# Design review: a nanobody against a TetR family regulator

A loop phenylalanine, next to a tyrosine in a largely helical surface, was the landmark of this site on a bacterial TetR family transcriptional regulator. Nothing here was measured: all structures and outcomes were predicted.

Target sequence: MTGRAARRPALKPRKNPEQSRSAETVRMILEGAARVLEEQGLAGYTTNAVAERAGVSVGSVYQYFPGKEALTAALVARETGLLIAAVQEAAEAATPELGLRRIVQAAVAHQMSRPRLALLLDREENRLQLDDNLDAVTRAISSAFLALLGHLEPRPPVEAETAAGDLFALVRGIVDAAGERGERASDALEPRVLRAVFGYLGLPAAMP

Starting nanobody (VHH): EVQLVESGGGLVQAGGSLRLSCVASGITIQFREMAWYRQPPGNERDWVATILFNAIDYADSVKGRFTVSRDNAKNTLYLQMNSLEPEDTATYYCWDELLNIWGQGTLVTVSS

In silico complex, binder last:
Amino acid sequence: MTGRAARRPALKPRKNPEQSRSAETVRMILEGAARVLEEQGLAGYTTNAVAERAGVSVGSVYQYFPGKEALTAALVARETGLLIAAVQEAAEAATPELGLRRIVQAAVAHQMSRPRLALLLDREENRLQLDDNLDAVTRAISSAFLALLGHLEPRPPVEAETAAGDLFALVRGIVDAAGERGERASDALEPRVLRAVFGYLGLPAAMP
Amino acid sequence: EVQLVESGGGLVQAGGSLRLSCVASGITIQFREMAWYRQPPGNERDWVATILFNAIDYADSVKGRFTVSRDNAKNTLYLQMNSLEPEDTATYYCWDELLNIWGQGTLVTVSS
């Protein structure tokens, strides 16, 4: 492969309070918004409720987010970044088969760690038409699949870029449908996703 | 693949200006916590500025001289550096907080 895989740095830079005071306030607001959504749904999701949950003034919320749509878009972006990071870590696996399993595990875990949040944000992402965010996650996950497919033997009969895109579509489709059904058990969902991925590639089932 | 690519570095006389760019691919920087760091020769990386949405924090040493901005259409983060001093000589890096990903850096040399 000619592309340079990103190497994970050991640790993030150490920060003191002055270095990111404004960013820290924004992070508090975003987590407050996530918890309001989880606890009260869209009906309770107001800037006043978010400010209260985050422990900041309403003025602070408006200073950074002129409306709920901007706040929701930022929260979708945060959750997308968490998924991308987990997928990038999974793609570092020692074998392509292990990497495929870990990508599936990461996608399922991301959905199931905060399932109400994941469901509401998936719906809001669609409603707000956050296409740039969707494109970014699609490229990152498809690139991870593509990197793993380059090491897979025997080669799948499908062109690698097409297969990577199809695998992303399969994983997202099954996981999103499970979320809409209210499924909560990773150990029930993960095998179904793995069967689809490995079946698509013509490989034996990955889980014992 | 997620990548950050810095550019715009070069040699400049004290009192001069430079504008650094950080072009991102694989992420949408509009909603991300991003930062500029710099590494003077033989020293550790020092924080310069952080941006998250319209929340911007600057190191005291650069306040009033440096300005961070973002062009969402180009997915590019900028560092406008004015009134440059020899002490600003460093390799400048952009950084994405969530993924902990760095660019390759761009060298700024400020001559006295």

Numbering runs sequentially along each chain, not by an antibody scheme. In the starting model, the binder's CDR2 lay against target Phe65, Tyr64 and the helix around Ser22. CDR1 reached target Lys15, Arg27 and an alanine patch, while CDR3 spanned the target's Lys12 loop and the helix around Gly81. Each design was built on the current lead, the best design up to that point.

## 1. Ile27Val and Ile56Asn

Binder Ile27 in CDR1 only grazed target Ala136, and Ile56 in CDR2 only grazed Ser22. With both swapped, the interface was predicted to bind about the same, so the starting design stayed.

Val27 brushed target Gln88 and Asn56 brushed Ser22. Both positions seemed peripheral, and new hydrogen bonds elsewhere, to target Ser20 and Tyr64, brought no evident benefit.

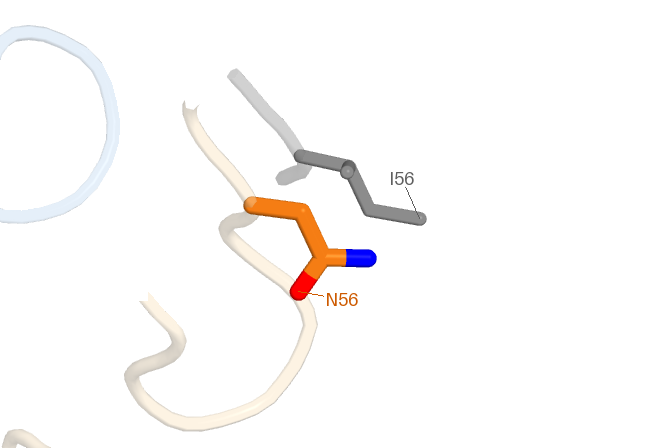
Ile56Asn, with the old side chain gray and the new one orange; target residues, otherwise blue, are too distant to appear. Only one of the repeated predictions is pictured each time, with dashes for its possible hydrogen bonds; the discussion ignores those that don't recur across predictions.

## 2. Asn54Trp

In CDR2, Asn54 hydrogen-bonded to the backbone of target Gln63 and rested against Tyr64. Relative to the current lead, Asn54Trp weakened the predicted association and was dropped.

Tryptophan lay against target Phe65 instead. Its large ring probably suited this spot less well than a small polar group.

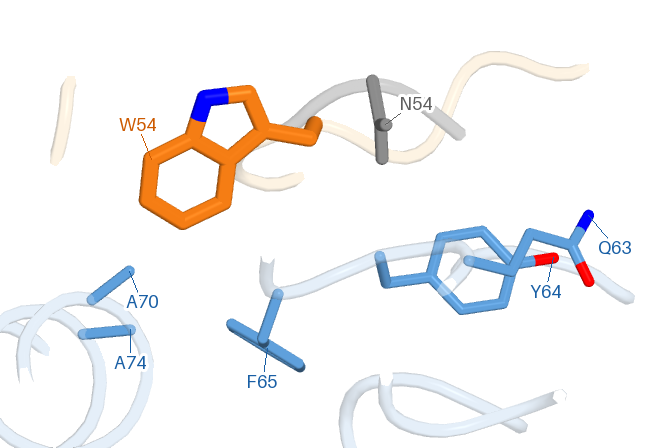
Asn54Trp with target Gln63, Tyr64 and Phe65.

## 3. Asn100Phe

The Asn100Phe variant replaced a CDR3 residue that leaned on target Lys12. It was modelled as the weaker binder and set aside.

Phenylalanine still met Lys12, but binder Trp95 lost its packing there and Glu97 its backbone hydrogen bond. The ring may have disturbed how its neighbours held the lysine.

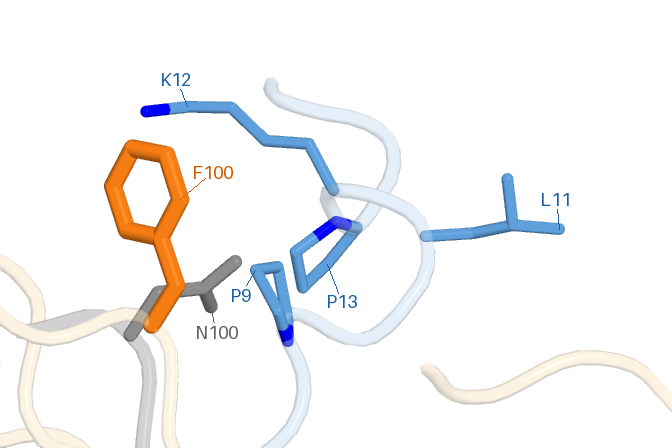
Asn100Phe with target Pro9, Leu11, Lys12 and Pro13.

## 4. Ala55Ile

Ala55 in CDR2 nestled against target Ser22 and Tyr64. Compared with the current lead, the binder carrying Ala55Ile showed a large loss of predicted affinity and was discarded.

No reliable bound structure emerged. A plausible reading was that a space suited to a methyl group could not take a branched side chain.

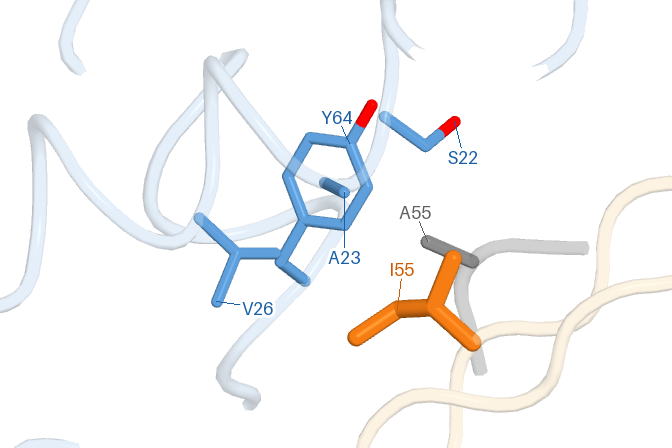
Ala55Ile with target Ser22, Ala23, Val26 and Tyr64.

## 5. Glu33Lys

Glu33 in CDR1 formed salt bridges with target Lys15 and Arg27. For the Glu33Lys variant, computed binding was far worse, and glutamate stayed.

The complex could not be modelled with confidence. Reversing the charge probably turned attraction to these basic residues into repulsion.

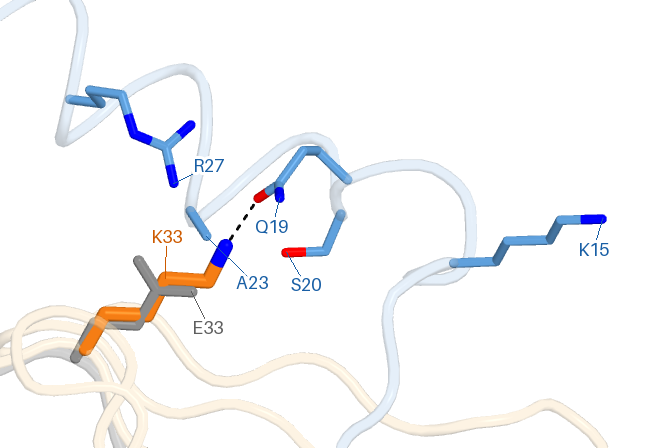
Glu33Lys with target Lys15, Ser20 and Arg27.

## 6. Leu52Pro and Phe53Asn

In CDR2, Leu52 touched target Ala23 and Val26, while Phe53 touched Val26, Phe65 and Ala74. Together, the swaps greatly weakened the predicted association, and neither was kept.

The binder's placement became uncertain. Proline restricts the backbone and asparagine offers little hydrophobic surface, so either could have contributed.

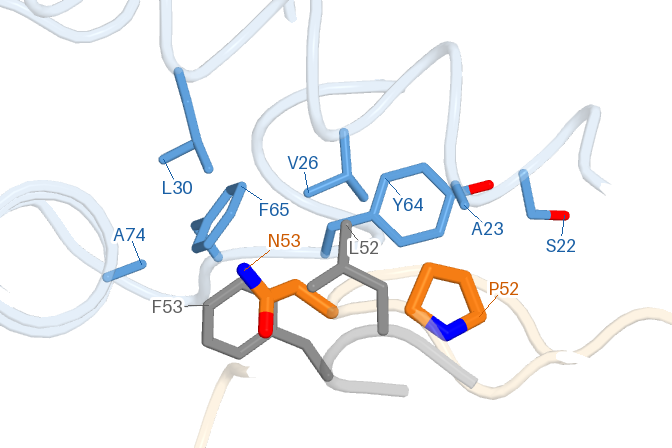
Leu52Pro and Phe53Asn laid onto the earlier design's pose, with target Ala23, Val26 and Phe65.

## 7. Asn54Ser

The Asn54Ser variant shortened the CDR2 residue beside target Gln63 and Tyr64. It was predicted to be neither clearly stronger nor weaker, so asparagine remained.

Serine hydrogen-bonded to the backbone of target Tyr64, and binder Asp57 gained a bond to that of Ala23. Another small polar residue apparently served equally well.

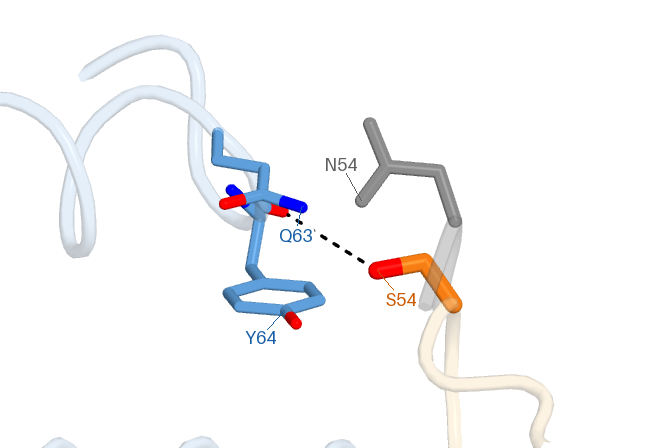
Asn54Ser with target Gln63 and Tyr64.

## 8. Ile101Met

Ile101 in CDR3 made only glancing contact with target Gln88. The binder carrying Ile101Met showed essentially no change in expected affinity, and the current lead stood.

Methionine found no lasting contact. The binder shifted, with Phe53 trading target Phe65 for Ala77 and Leu98 leaving Gly81 and Leu82. The contacts did not explain why this cost so little.

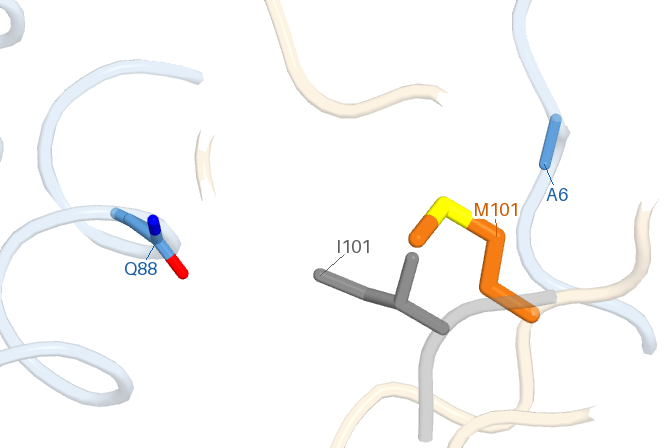
Ile101Met with target Ala6 and Gln88.

## 9. Phe31Tyr

Phe31 in CDR1 covered target Ala73, Ala74 and Ala77. For the Phe31Tyr variant, the interface was predicted to bind better, and it became the current lead.

Tyrosine covered the same alanines, whose short side chains leave room for a ring. Binder Asn54 gained a hydrogen bond to the backbone of target Tyr64, while Thr50 lost one to Gln19. The added hydroxyl had no evident target partner, leaving the gain unexplained.

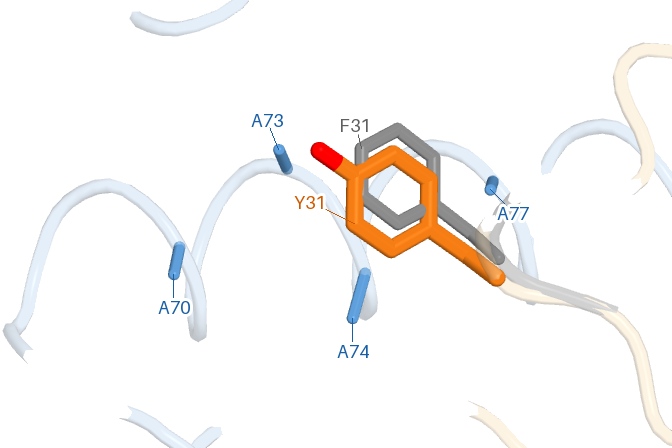
Phe31Tyr with target Ala70, Ala73, Ala74 and Ala77.

## 10. Phe53Gln

In the current lead, CDR2's Phe53 lay against target Tyr64 and Phe65. Phe53Gln left the modelled association much as it was and was not adopted.

Glutamine touched target Val26 and Phe65, and binder Asn54 moved its hydrogen bond from Tyr64 to Gln63. Position 53 apparently needed no ring, despite its aromatic neighbours.

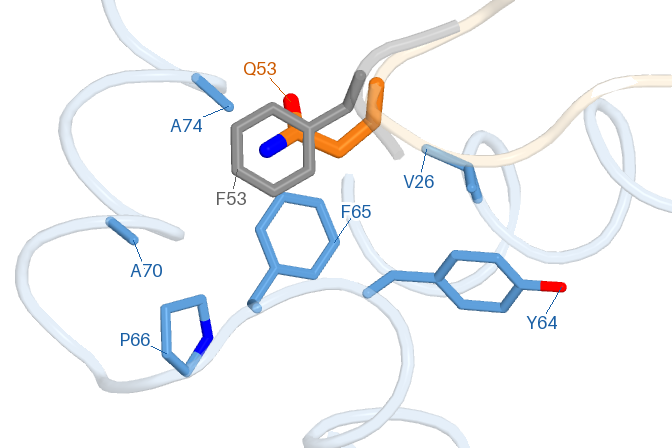
Phe53Gln with target Val26, Tyr64 and Phe65.

## 11. Tyr58His

The Tyr58His variant altered a CDR2 residue with no persistent target contact. It was computed to bind about equally well, so tyrosine stayed.

Histidine did not engage the target either, which probably explained the indifference.

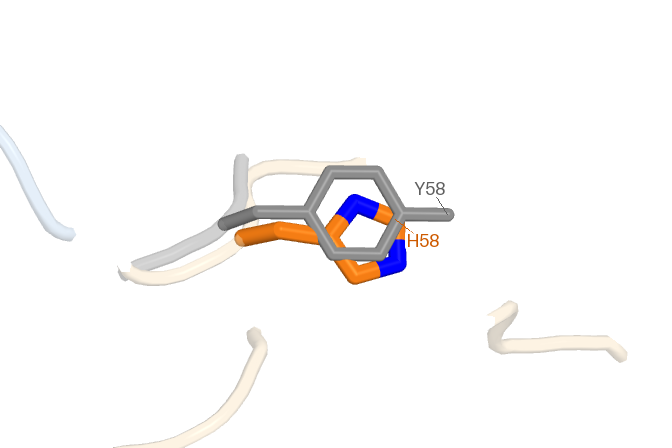
Tyr58His, with no target residue near enough to draw.

## 12. Asn54Tyr

CDR2's Asn54 now hydrogen-bonded to the backbone of target Tyr64. Compared with the current lead, the binder carrying Asn54Tyr lost predicted affinity and was rejected.

Tyrosine merely skimmed target Tyr64 and Pro66, without that bond. With serine tolerated and both aromatics disfavored, the position appeared to prefer a small polar side chain.

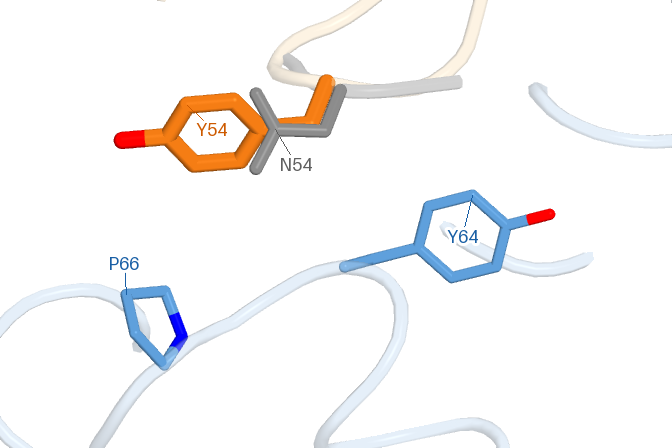
Asn54Tyr with target Tyr64 and Pro66.

## 13. Trp95Ile

Trp95 in CDR3 spread across target Lys12, Pro13 and Lys15. For the Trp95Ile variant, predicted binding was worse, and tryptophan was retained.

Isoleucine scarcely reached Lys12 and the binder shifted. Its Trp47 picked up target Lys15, but Tyr31 lost Ala74 and Trp102 lost Pro13. The broad indole had probably helped seat the binder on this loop.

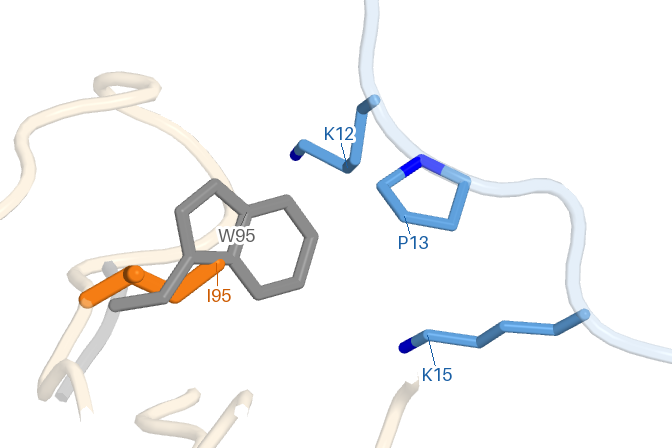
Trp95Ile with target Lys12, Pro13 and Lys15.

## 14. Leu52Phe and Phe53Val

In CDR2, Leu52 met target Ala23 and Val26, and Phe53 met Tyr64 and Phe65. Relative to the current lead, the pair of swaps greatly strengthened the predicted association, and both were carried forward.

Phe52 kept leucine's partners and extended to target Arg27 and Leu30, while Val53 retained Phe65. Moving the ring one position may have covered the target helix more fully, although neither swap was tested alone.

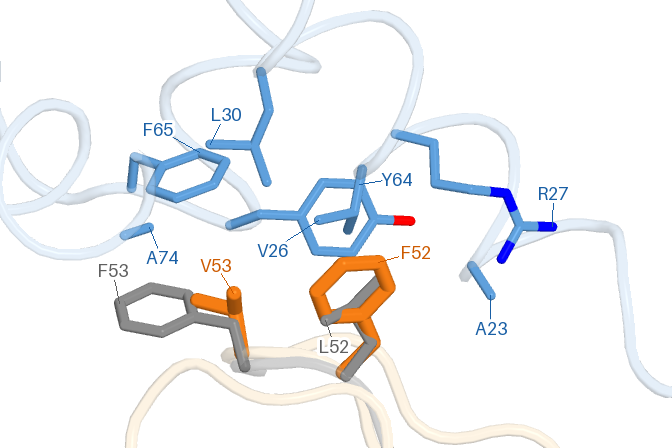
Leu52Phe and Phe53Val with target Ala23, Val26, Arg27, Leu30 and Phe65.

## 15. Ala59Ile and Leu98Phe

This design changed CDR2's Ala59, which lightly touched target Glu18, and CDR3's Leu98, which sat on Gly81 and Leu82. It was predicted to be the weaker binder and went no further.

Ile59 held no stable contact, and Phe98 moved to target Ala77 and Arg78. The ring may have fitted poorly over Gly81, but the two swaps could not be separated.

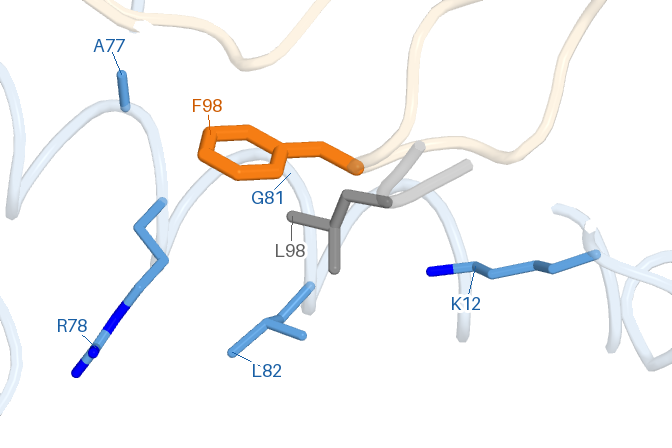
Leu98Phe with target Ala77, Arg78, Gly81 and Leu82.

## 16. Glu97Asn and Leu98Gly

In CDR3, Glu97 formed salt bridges with target Lys12 and Lys15 and a backbone hydrogen bond to Lys12, while Leu98 covered Gly81 and Leu82. The binder carrying both swaps showed a large loss of computed affinity and was discarded.

No dependable pose was found. Lost charge, lost packing and glycine's flexibility were all possible causes.

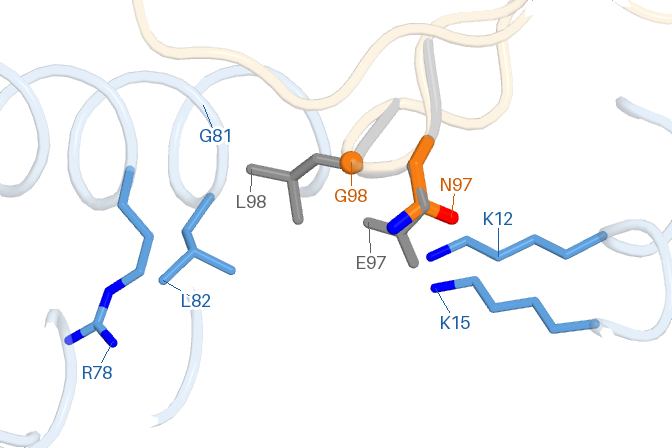
Glu97Asn and Leu98Gly laid onto the earlier design's pose, with target Lys12, Lys15, Gly81 and Leu82.

## 17. Leu98Ile

CDR3's Leu98, still on target Gly81 and Leu82, was swapped for its isomer. For the Leu98Ile variant, the interface was predicted to bind better, and it became the current lead.

Isoleucine kept those partners and added target Arg78. Binder Leu99 reached Gly81 and Arg32 hydrogen-bonded to the backbone of Ala77, although Tyr37 and Asn54 lost their bonds to target Gln19 and Tyr64. Branching nearer the backbone probably fitted this helix face better.

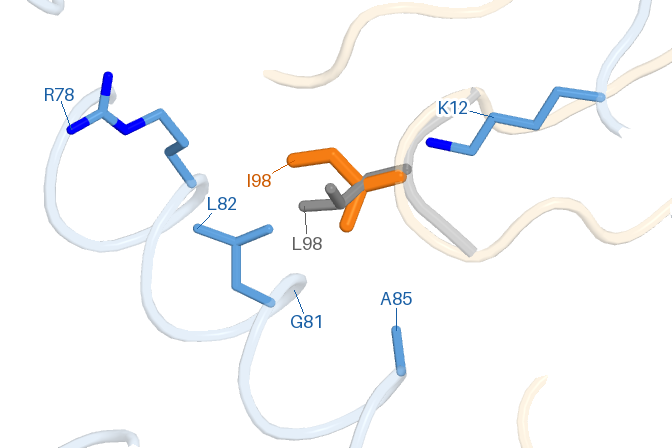
Leu98Ile with target Arg78, Gly81, Leu82 and Ala85.

## What this target wants from a binder

Design 17 was the overall best. It carried Phe31Tyr, Leu52Phe, Phe53Val and Leu98Ile, and was predicted to bind far better than the start.

Final sequence: EVQLVESGGGLVQAGGSLRLSCVASGITIQYREMAWYRQPPGNERDWVATIFVNAIDYADSVKGRFTVSRDNAKNTLYLQMNSLEPEDTATYYCWDEILNIWGQGTLVTVSS

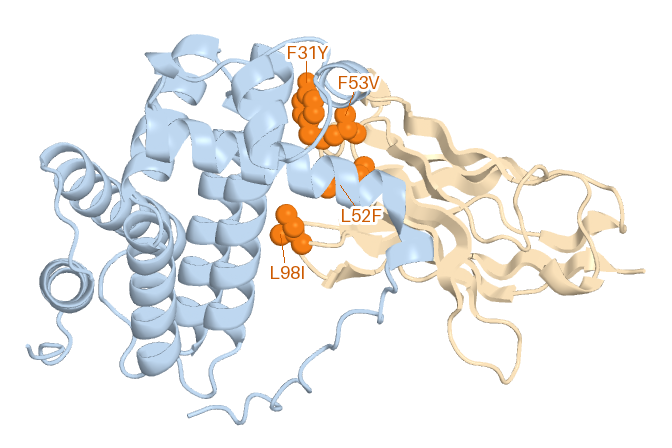
The final complex, with the target pale blue, the binder pale orange and the side chains changed from the start as orange spheres.

The predictions favored acidic residues facing the target's basic ones: binder Glu33 against Lys15 and Arg27, and probably Glu97 against Lys12 and Lys15. Along the same target loop, they preferred the broad Trp95 to isoleucine and the compact Asn100 to phenylalanine.

On the helices, they favored closely fitted packing: binder Tyr31 on the alanine patch, Ile98 over target Gly81, and Phe52 along Ala23 to Leu30, paired with Val53 at Phe65. Nearby, they favored small residues, polar at binder position 54 and alanine at 55. Binder Asp57, Leu99 and the framework aromatics Tyr37, Trp47 and Trp102 also lined the interface but were never varied. The swaps tried at 27, 56, 58 and 101 mattered little.

The predictions argued against a positive charge at binder position 33, aromatic rings at 54 or 100, added bulk at 55 and a smaller side chain at 95. Proline at 52, asparagine at 53 or 97, and glycine or phenylalanine at 98 also warranted caution, although each was seen only alongside another swap.